A nanobody against a helical face of CsbD

A protein surface that mixes charged and oily side chains poses two problems at once. A binder must cover the nonpolar patches, and it must replace the hydrogen bonds that neighboring polar groups give up when water leaves. The target here is general stress protein CsbD from Chitinophagaceae, whose helices place a glutamate, an arginine and a lysine among leucines and aromatic rings. Every structure and binding effect described here is a computational prediction, not a measurement.

The target sequence is: MKKDLWKLDIEQLQTLYRDENKELENRLLSGSSWEDVSDLRHQIGELSTVIYKKLNASHFDHPAEKSRRNE

The starting nanobody is: QVQLQESGGGLVQAGGSLRLSCAASGTIDSIYSMGWYRQAPGKEREFVATIPNLGITNYADSVKGRFTISRDNAKNTVYLQMNSLKPEDTAVYYCAVITISSRYSGSAGPYWGQGTQVTVSS

Co-folded model of the target and the binder:
Amino acid sequence: MKKDLWKLDIEQLQTLYRDENKELENRLLSGSSWEDVSDLRHQIGELSTVIYKKLNASHFDHPAEKSRRNE
Amino acid sequence: QVQLQESGGGLVQAGGSLRLSCAASGTIDSIYSMGWYRQAPGKEREFVATIPNLGITNYADSVKGRFTISRDNAKNTVYLQMNSLKPEDTAVYYCAVITISSRYSGSAGPYWGQGTQVTVSS
């Protein structure tokens, strides 16, 4: 599950993000608590991280990105 | 403790455009997602569009290419630009806002607006 995300391209990741987030929103609107959807929240968080990192890798370095690269 | 103020509904001819707005106010730690849902007479409420924190929008197939959702995070406001309106778009449109409260361990409600009528005449 987590390991497969890096194999997806950006469009596939965004589609999965939209689907997972729609499910999260539907469950919350239907009365689920935030704790009831904790697995979905985790999956969406990982998708967000992979999407962000792929956008940076697929574009030329943003000038502000260099100034934030610290050890 | 969130209040939603919807605006922008009305009567419009087929092919026309409307822009809905929904401003959230009150005690808000953070907004996770904002969206629009609609309910036509005799039908269940249906999904129209949402815009979550990441900014990746989602649309119902029936409105893709015609409607655009956007948000202004500084104003806690979500918009729905509706173009190429059709009579089947006639419904009460509801704003929905999902918030996160760090102070109270993730007890965040969905909040619903009271709805704004959109009527598309042929």
């Amino acid at each position: 599950m987590k390991k497969d995300l890096w194999k997806l391209d950006i469009e596939q990741l965004q589609t999965l993000y939209r689907d997972e987030n729609k499910e999260l929103e539907n469950r919350l609107l239907s009365g689920s608590s935030w704790e009831d959807v904790s697995d979905l929240r985790h999956q969406i968080g990982e998708l967000s991280t992979v999407i962000y990192k792929k956008l940076n890798a697929s574009h030329f370095d943003h000038p502000a990105e260099k100034s934030r690269r610290n050890e | 403790q969130v209040q939603l103020q919807e605006s922008g509904g009305g009567l419009v001819q087929a092919g026309g455009s409307l822009r809905l707005s929904c401003a959230a106010s009150g005690t808000i730690d953070s907004i996770y997602s904002m969206g629009w849902y609609r309910q036509a007479p005799g039908k269940e409420r249906e999904f129209v569009a949402t815009i979550p924190n990441l900014g990746i929008t989602n649309y119902a197939d029936s409105v893709k290419g015609r409607f655009t959702i956007s948000r202004d995070n500084a104003k806690n406001t979500v918009y729905l630009q509706m173009n190429s309106l059709k009579p089947e778009d006639t419904a009460v449109y509801y704003c929905a806002v999902i918030t996160i409260s760090s102070r109270y361990s993730g007890s965040a409600g969905p909040y619903w607006g009271q709805g704004t009528q959109v009527t598309v005449s042929s």

Residues are numbered sequentially along each chain, not by an antibody scheme. In the starting model, the binder's Ser33 and Thr50 hydrogen bond to the target's Glu25. The binder's CDR2 loop lies against target Tyr17 and Arg18, while its CDR3 and framework cover target Leu28, Leu29 and Trp34. Each mutant is compared with the baseline, the best design up to that point. Changes are always made in the binder.

The first mutant has tryptophan in place of Ile56 and serine in place of Gly106. The predicted hold on the target is much looser. In CDR2, Ile56 rests on the target's Tyr17 and Arg18, while Gly106 in CDR3 only grazes its Trp34. The mutant has no reliable modelled pose. The indole may be too bulky, but either change could be responsible.

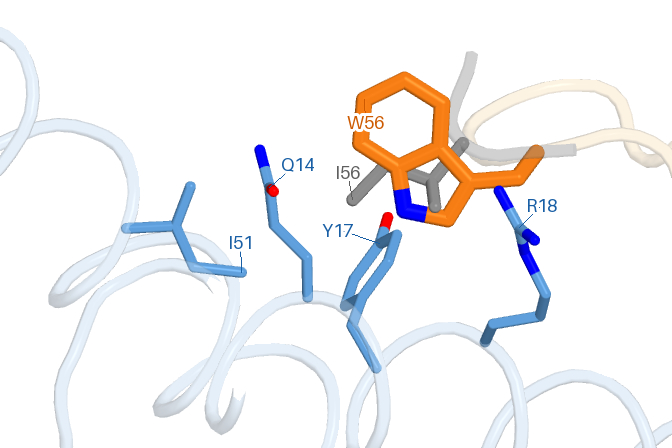
Tryptophan in place of Ile56 near target Tyr17 and Arg18, with the old side chain gray, the new one orange and target residues blue. Here and below, any dashes link polar atoms that lie close in one sampled model; a bond that most other predictions lack is treated as absent in the text.

Our calculations indicate that glutamine in place of Asn58 is about neutral toward complex formation. This CDR2 asparagine packs against the target's Arg18 and hydrogen bonds to its backbone. The longer glutamine loses that bond but reaches target Lys22, while binder Ser33 stops packing on Glu25. The gains and losses seem to cancel, and the baseline stays.

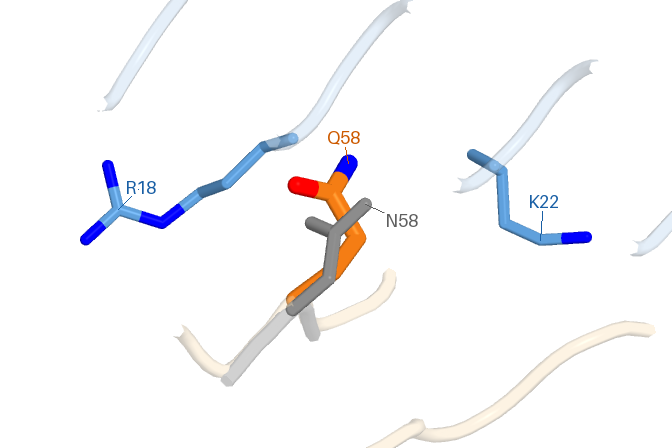
Glutamine in place of Asn58, with target Arg18 and Lys22.

With methionine in place of Thr50, the binder is expected to bind less tightly. The CDR2 threonine both packs against and hydrogen bonds to the target's Glu25. The mutant's placement is uncertain, but a thioether cannot donate that bond, and it may leave the carboxylate covered and short of a partner.

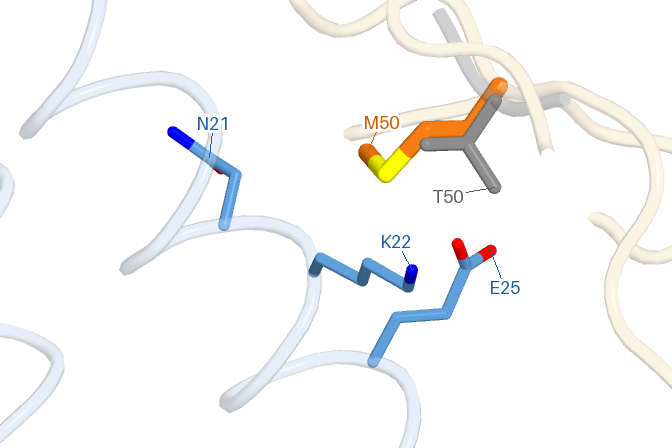
Methionine in place of Thr50, with target Asn21, Lys22 and Glu25.

With asparagine in place of Ser33, the binder is predicted to bind far more weakly. Ser33, in CDR1, supplies the other hydrogen bond to the target's Glu25, and no dependable pose emerges without it. An amide can also donate a hydrogen bond, so the likely difficulty is its greater size or different geometry.

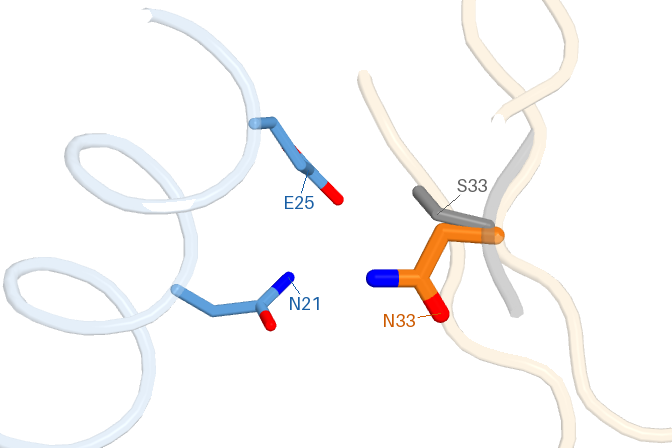
Asparagine in place of Ser33, overlaid on the baseline pose, with target Asn21 and Glu25.

Another mutant combines phenylalanine in place of Ile56 with arginine in place of Tyr104. Its computed hold is looser, and its pose is unresolved. Tyr104, in CDR3, has no steady target contact in this baseline. Suspicion therefore falls on the ring that replaces isoleucine against the target's Tyr17 and Arg18, although the two changes are not separated.

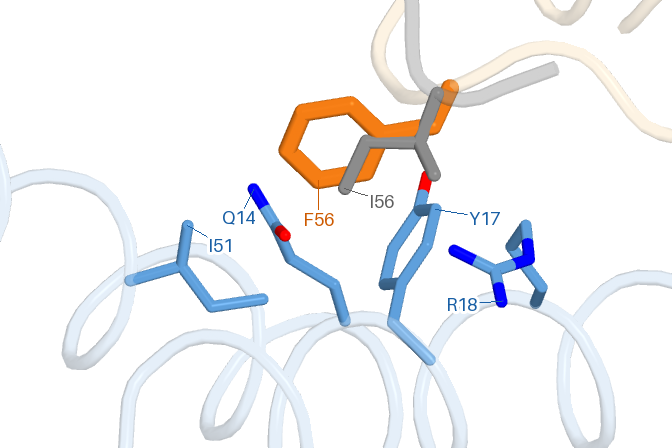
Phenylalanine in place of Ile56, with target Gln14, Tyr17, Arg18 and Ile51.

Calculations indicate that alanine in place of Leu54, together with serine in place of Thr57, disfavors the complex. Both lie in CDR2. Leucine packs on the target's Tyr17 and Ser48, whereas alanine makes only a backbone hydrogen bond to Tyr17. The backbone bond from Thr57 to target Arg18 fades to a faint touch, and binder Ala108 leaves Trp34. The smaller pair apparently seats the loop less well.

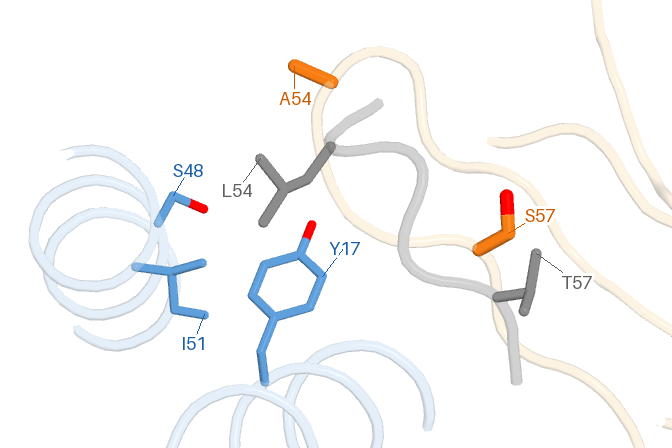
Alanine in place of Leu54 and serine in place of Thr57, with target Tyr17, Ser48 and Ile51.

With arginine in place of Ser33 and asparagine in place of Ile98, the binder is expected to bind much less tightly. Arginine complements the charge of the target's Glu25 but needs far more room than serine. Asparagine puts a polar group where the CDR3 isoleucine covers target Glu25, Leu28 and Leu29. Either could explain why the model finds no clear pose.

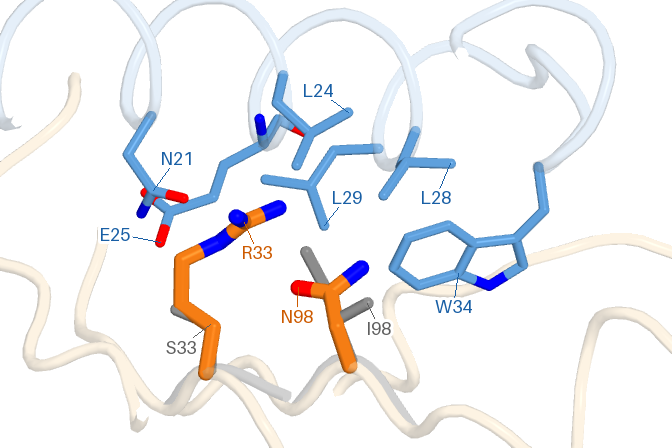
Arginine in place of Ser33 and asparagine in place of Ile98, overlaid on the baseline pose, with target Glu25, Leu28 and Leu29.

Given leucine in place of Asn58 and valine in place of Pro110, the binder is predicted to bind far more weakly. Leucine offers no polar partner for the target's Arg18 region, and valine replaces a CDR3 ring that rests on target Leu29. With no trustworthy pose, the loss cannot be assigned to either.

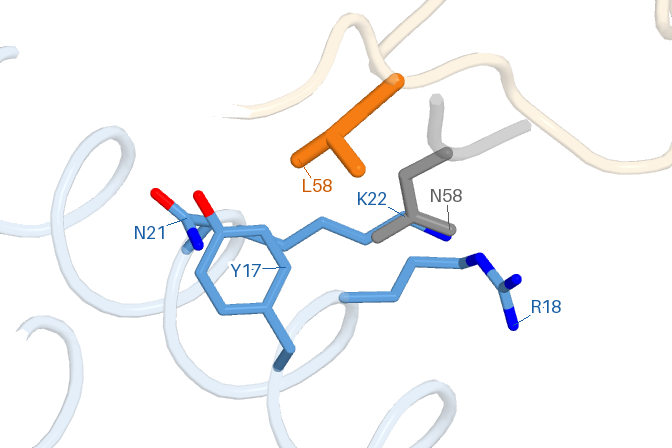
Leucine in place of Asn58, with target Tyr17, Arg18, Asn21 and Lys22.

The next changes are aspartate in place of Asn58 and arginine in place of Ser102. The predicted hold is tighter. Aspartate gives up the hydrogen bond to the target's Arg18 backbone but keeps the packing and forms a salt bridge with target Lys22. Binder Ser33 no longer packs on Glu25. Position 102, in CDR3, has no steady contact before or after, so the salt bridge is a plausible but unproven cause. This mutant becomes the baseline.

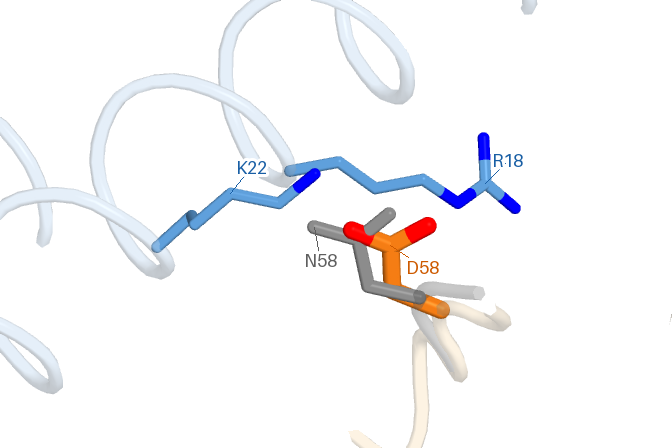
Aspartate in place of Asn58, with target Arg18 and Lys22.

Our calculations indicate that lysine in place of Leu54 strongly disfavors complex formation. No convincing pose remains. Lysine trades the branched hydrocarbon lying on the target's Tyr17 and Ser48 for a flexible chain whose charged tip is probably costly to take out of water.

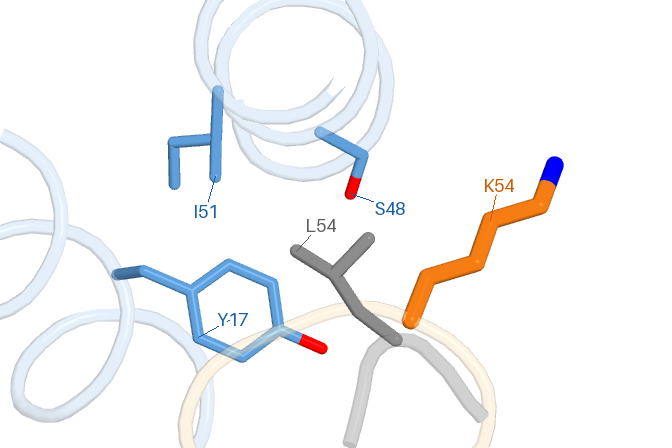
Lysine in place of Leu54, overlaid on the baseline pose, with target Tyr17, Ser48 and Ile51.

With asparagine in place of Thr50, binding is expected to be much less tight, and the pose is undetermined. Unlike methionine, asparagine could donate a hydrogen bond to the target's Glu25. That both fare poorly suggests the site needs threonine's compact shape and hydroxyl position, and that polarity alone is not enough.

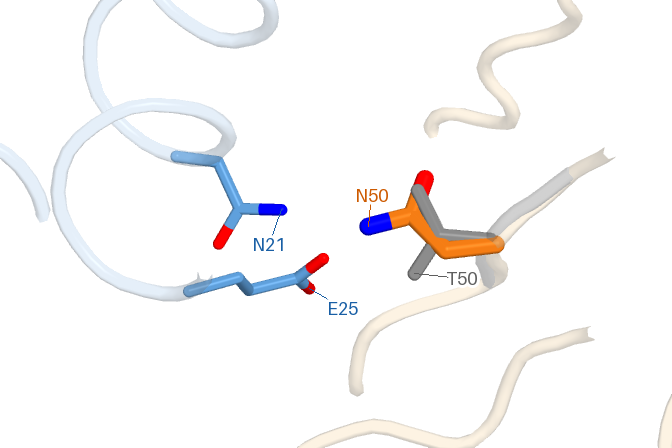
Asparagine in place of Thr50, overlaid on the baseline pose, with target Asn21 and Glu25.

A mutant with tyrosine in place of Ser33 and serine in place of Asp58 is predicted to bind far more weakly. Serine cannot form the salt bridge to the target's Lys22, and tyrosine carries its hydroxyl well beyond where Ser33 meets Glu25. The pose is unreliable and the blame cannot be divided, though crowding would fit all three replacements of Ser33.

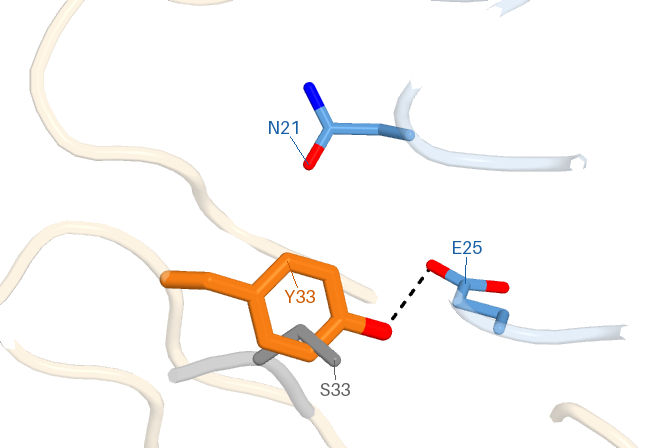
Tyrosine in place of Ser33, with target Asn21 and Glu25.

The change to isoleucine in place of Leu54 gives a tighter computed hold. Isoleucine stays on the target's Tyr17 but leaves Ser48. Elsewhere, binder Tyr104 comes to rest on target Arg41, while binder Tyr32 and Pro52 stop packing on Asn21. The contacts do not plainly explain the gain, although branching nearer the backbone may steady the loop. Ile54 joins Asp58 and Arg102 in the baseline.

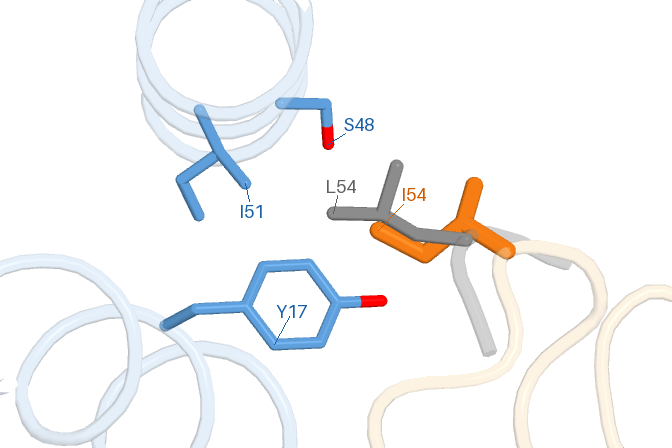
Isoleucine in place of Leu54, with target Tyr17, Ser48 and Ile51.

Calculations indicate that serine in place of Gly55, with leucine in place of Ile100, strongly disfavors the complex. Gly55 has no steady target contact, but glycine permits backbone angles that CDR2 may need. Ile100, in CDR3, lies on the target's Trp34, which leucine would meet with a different shape. The model yields no firm pose to distinguish these explanations.

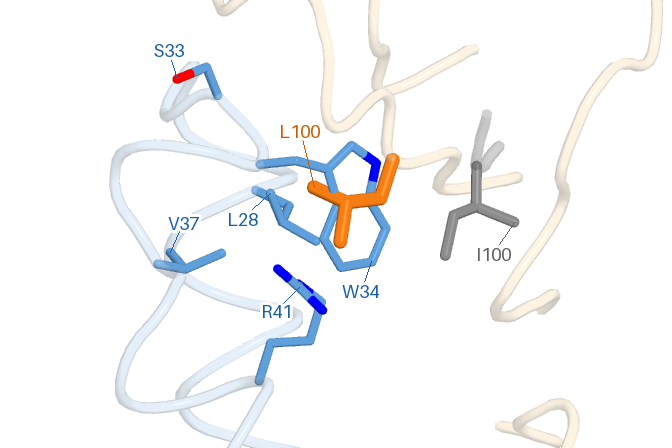
Leucine in place of Ile100, overlaid on the baseline pose, with target Leu28, Trp34 and Arg41.

With methionine in place of Ile56 and, again, leucine in place of Ile100, the binder is expected to bind much less tightly. In this baseline Ile56 touches the target's Ile51 as well as Tyr17 and Arg18. Both changes preserve nonpolar character, yet the pose becomes uncertain. Leu100 is common to this mutant and the previous one, which makes it suspect without isolating it.

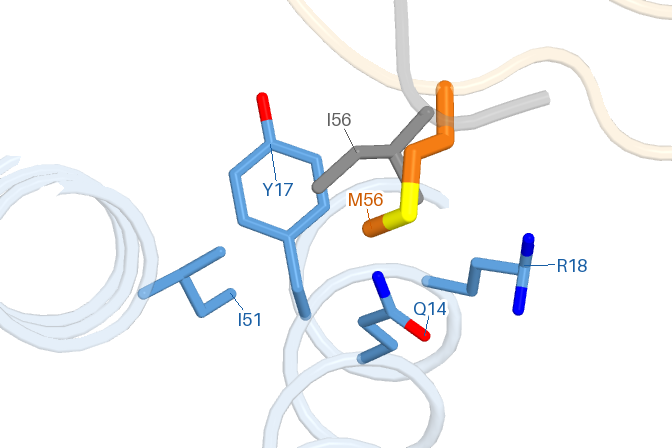
Methionine in place of Ile56, with target Tyr17, Arg18 and Ile51.

With threonine in place of Pro52, the modelled binding is far weaker, with no settled pose. Proline packs on the target's Tyr17 and restricts the CDR2 backbone. Threonine presumably sacrifices both that fit and some of the loop's rigidity.

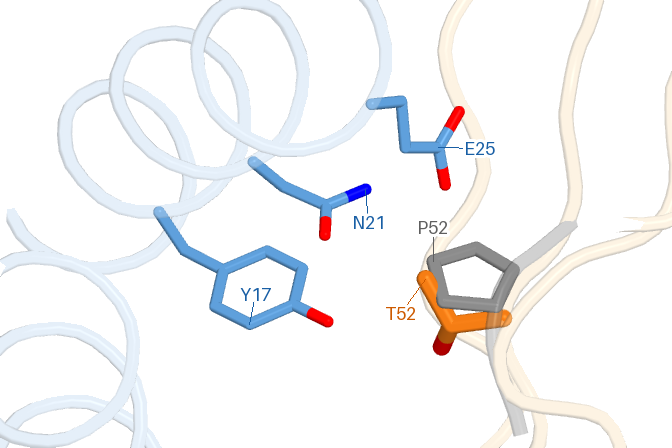
Threonine in place of Pro52, overlaid on the baseline pose, with target Tyr17, Asn21 and Glu25.

Serine in place of Thr57, now made alone, gives a much looser predicted hold. The backbone hydrogen bond to the target's Arg18 survives, but the neighbors shift. Binder Ile54 exchanges packing on Tyr17 for a backbone hydrogen bond, Ile56 picks up target Gln14, and Tyr104 leaves Arg41. Threonine's methyl group thus seems to act indirectly, by positioning the loop, which also fits the earlier mutant containing Ser57.

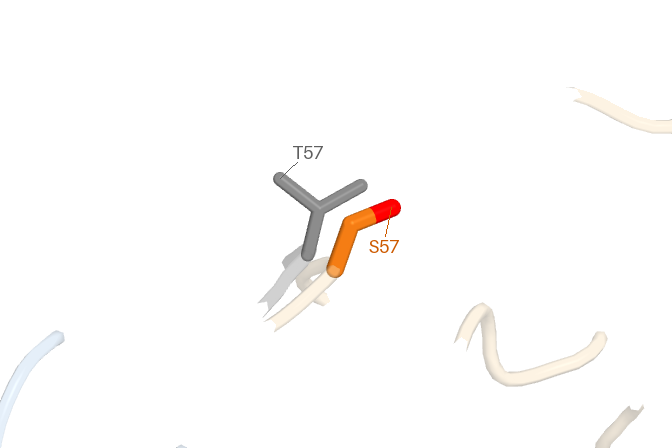
Serine in place of Thr57, with no target residue near enough to be drawn.

Our calculations indicate that phenylalanine in place of Tyr32 strongly disfavors complex formation. This CDR1 tyrosine packs on the target's Leu24 and Trp34 and hydrogen bonds to its Asn21. The mutant lacks only the hydroxyl, yet it has no reliable pose, which suggests that this bond anchors the ring.

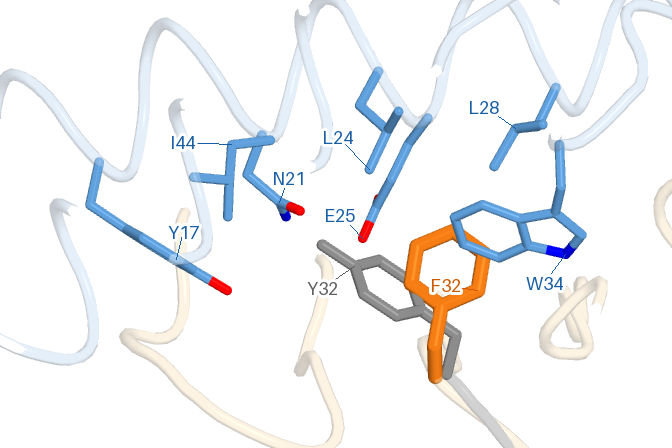
Phenylalanine in place of Tyr32, overlaid on the baseline pose, with target Asn21, Leu24 and Trp34.

With asparagine in place of Asp58 and alanine in place of Pro110, the binder is expected to bind more tightly. The restored asparagine packs on the target's Arg18 without the salt bridge to Lys22. Alanine keeps proline's contact with target Leu29, which binder Ala96 now also reaches. Binder Tyr32 regains packing on Asn21 but leaves Trp34, Thr99 loses a backbone hydrogen bond to Trp34, and Tyr104 leaves Arg41. A closer fit around Leu29 may account for the gain, but neither change is tested alone. The salt bridge is evidently dispensable here, and both changes are kept.

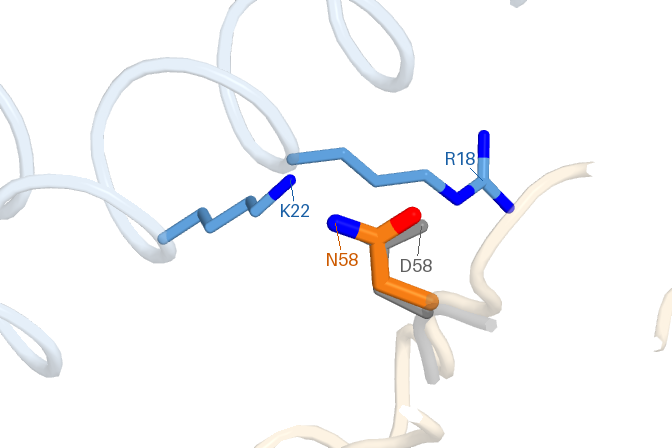
Asparagine in place of Asp58, with target Arg18 and Lys22.

This mutant is the best design overall. It differs from the start by Ile54, Arg102 and Ala110, and it is predicted to bind far more strongly, with a confidently modelled interface.

Its sequence is: QVQLQESGGGLVQAGGSLRLSCAASGTIDSIYSMGWYRQAPGKEREFVATIPNIGITNYADSVKGRFTISRDNAKNTVYLQMNSLKPEDTAVYYCAVITISRRYSGSAGAYWGQGTQVTVSS

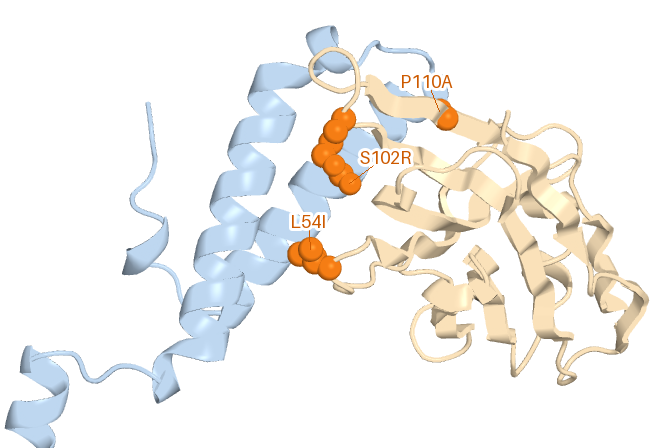
The whole final complex, with the target pale blue, the binder pale orange and the side chains that differ from the start as orange spheres.

The predictions favor a binder that meets the target's Glu25 with small hydroxyl side chains, Ser33 and Thr50, and its Asn21 with the hydroxyl of Tyr32. Along target Tyr17 and Arg18 they favor a compact CDR2 containing Pro52, Ile54, Ile56 and Thr57. Position 58 accommodates asparagine, glutamine or aspartate. The target's Leu28, Leu29 and Trp34 are covered by the binder's Ile98, Ile100 and alanines 96, 108 and 110, with framework Tyr37 and Trp112 also on Leu29. The predictions argue against larger side chains beside Glu25, lysine at 54, and losing the ring of Pro52, the methyl of Thr57 or the hydroxyl of Tyr32. Less certainly, because the evidence comes from paired changes, they also argue against replacing the isoleucines at 56, 98 and 100.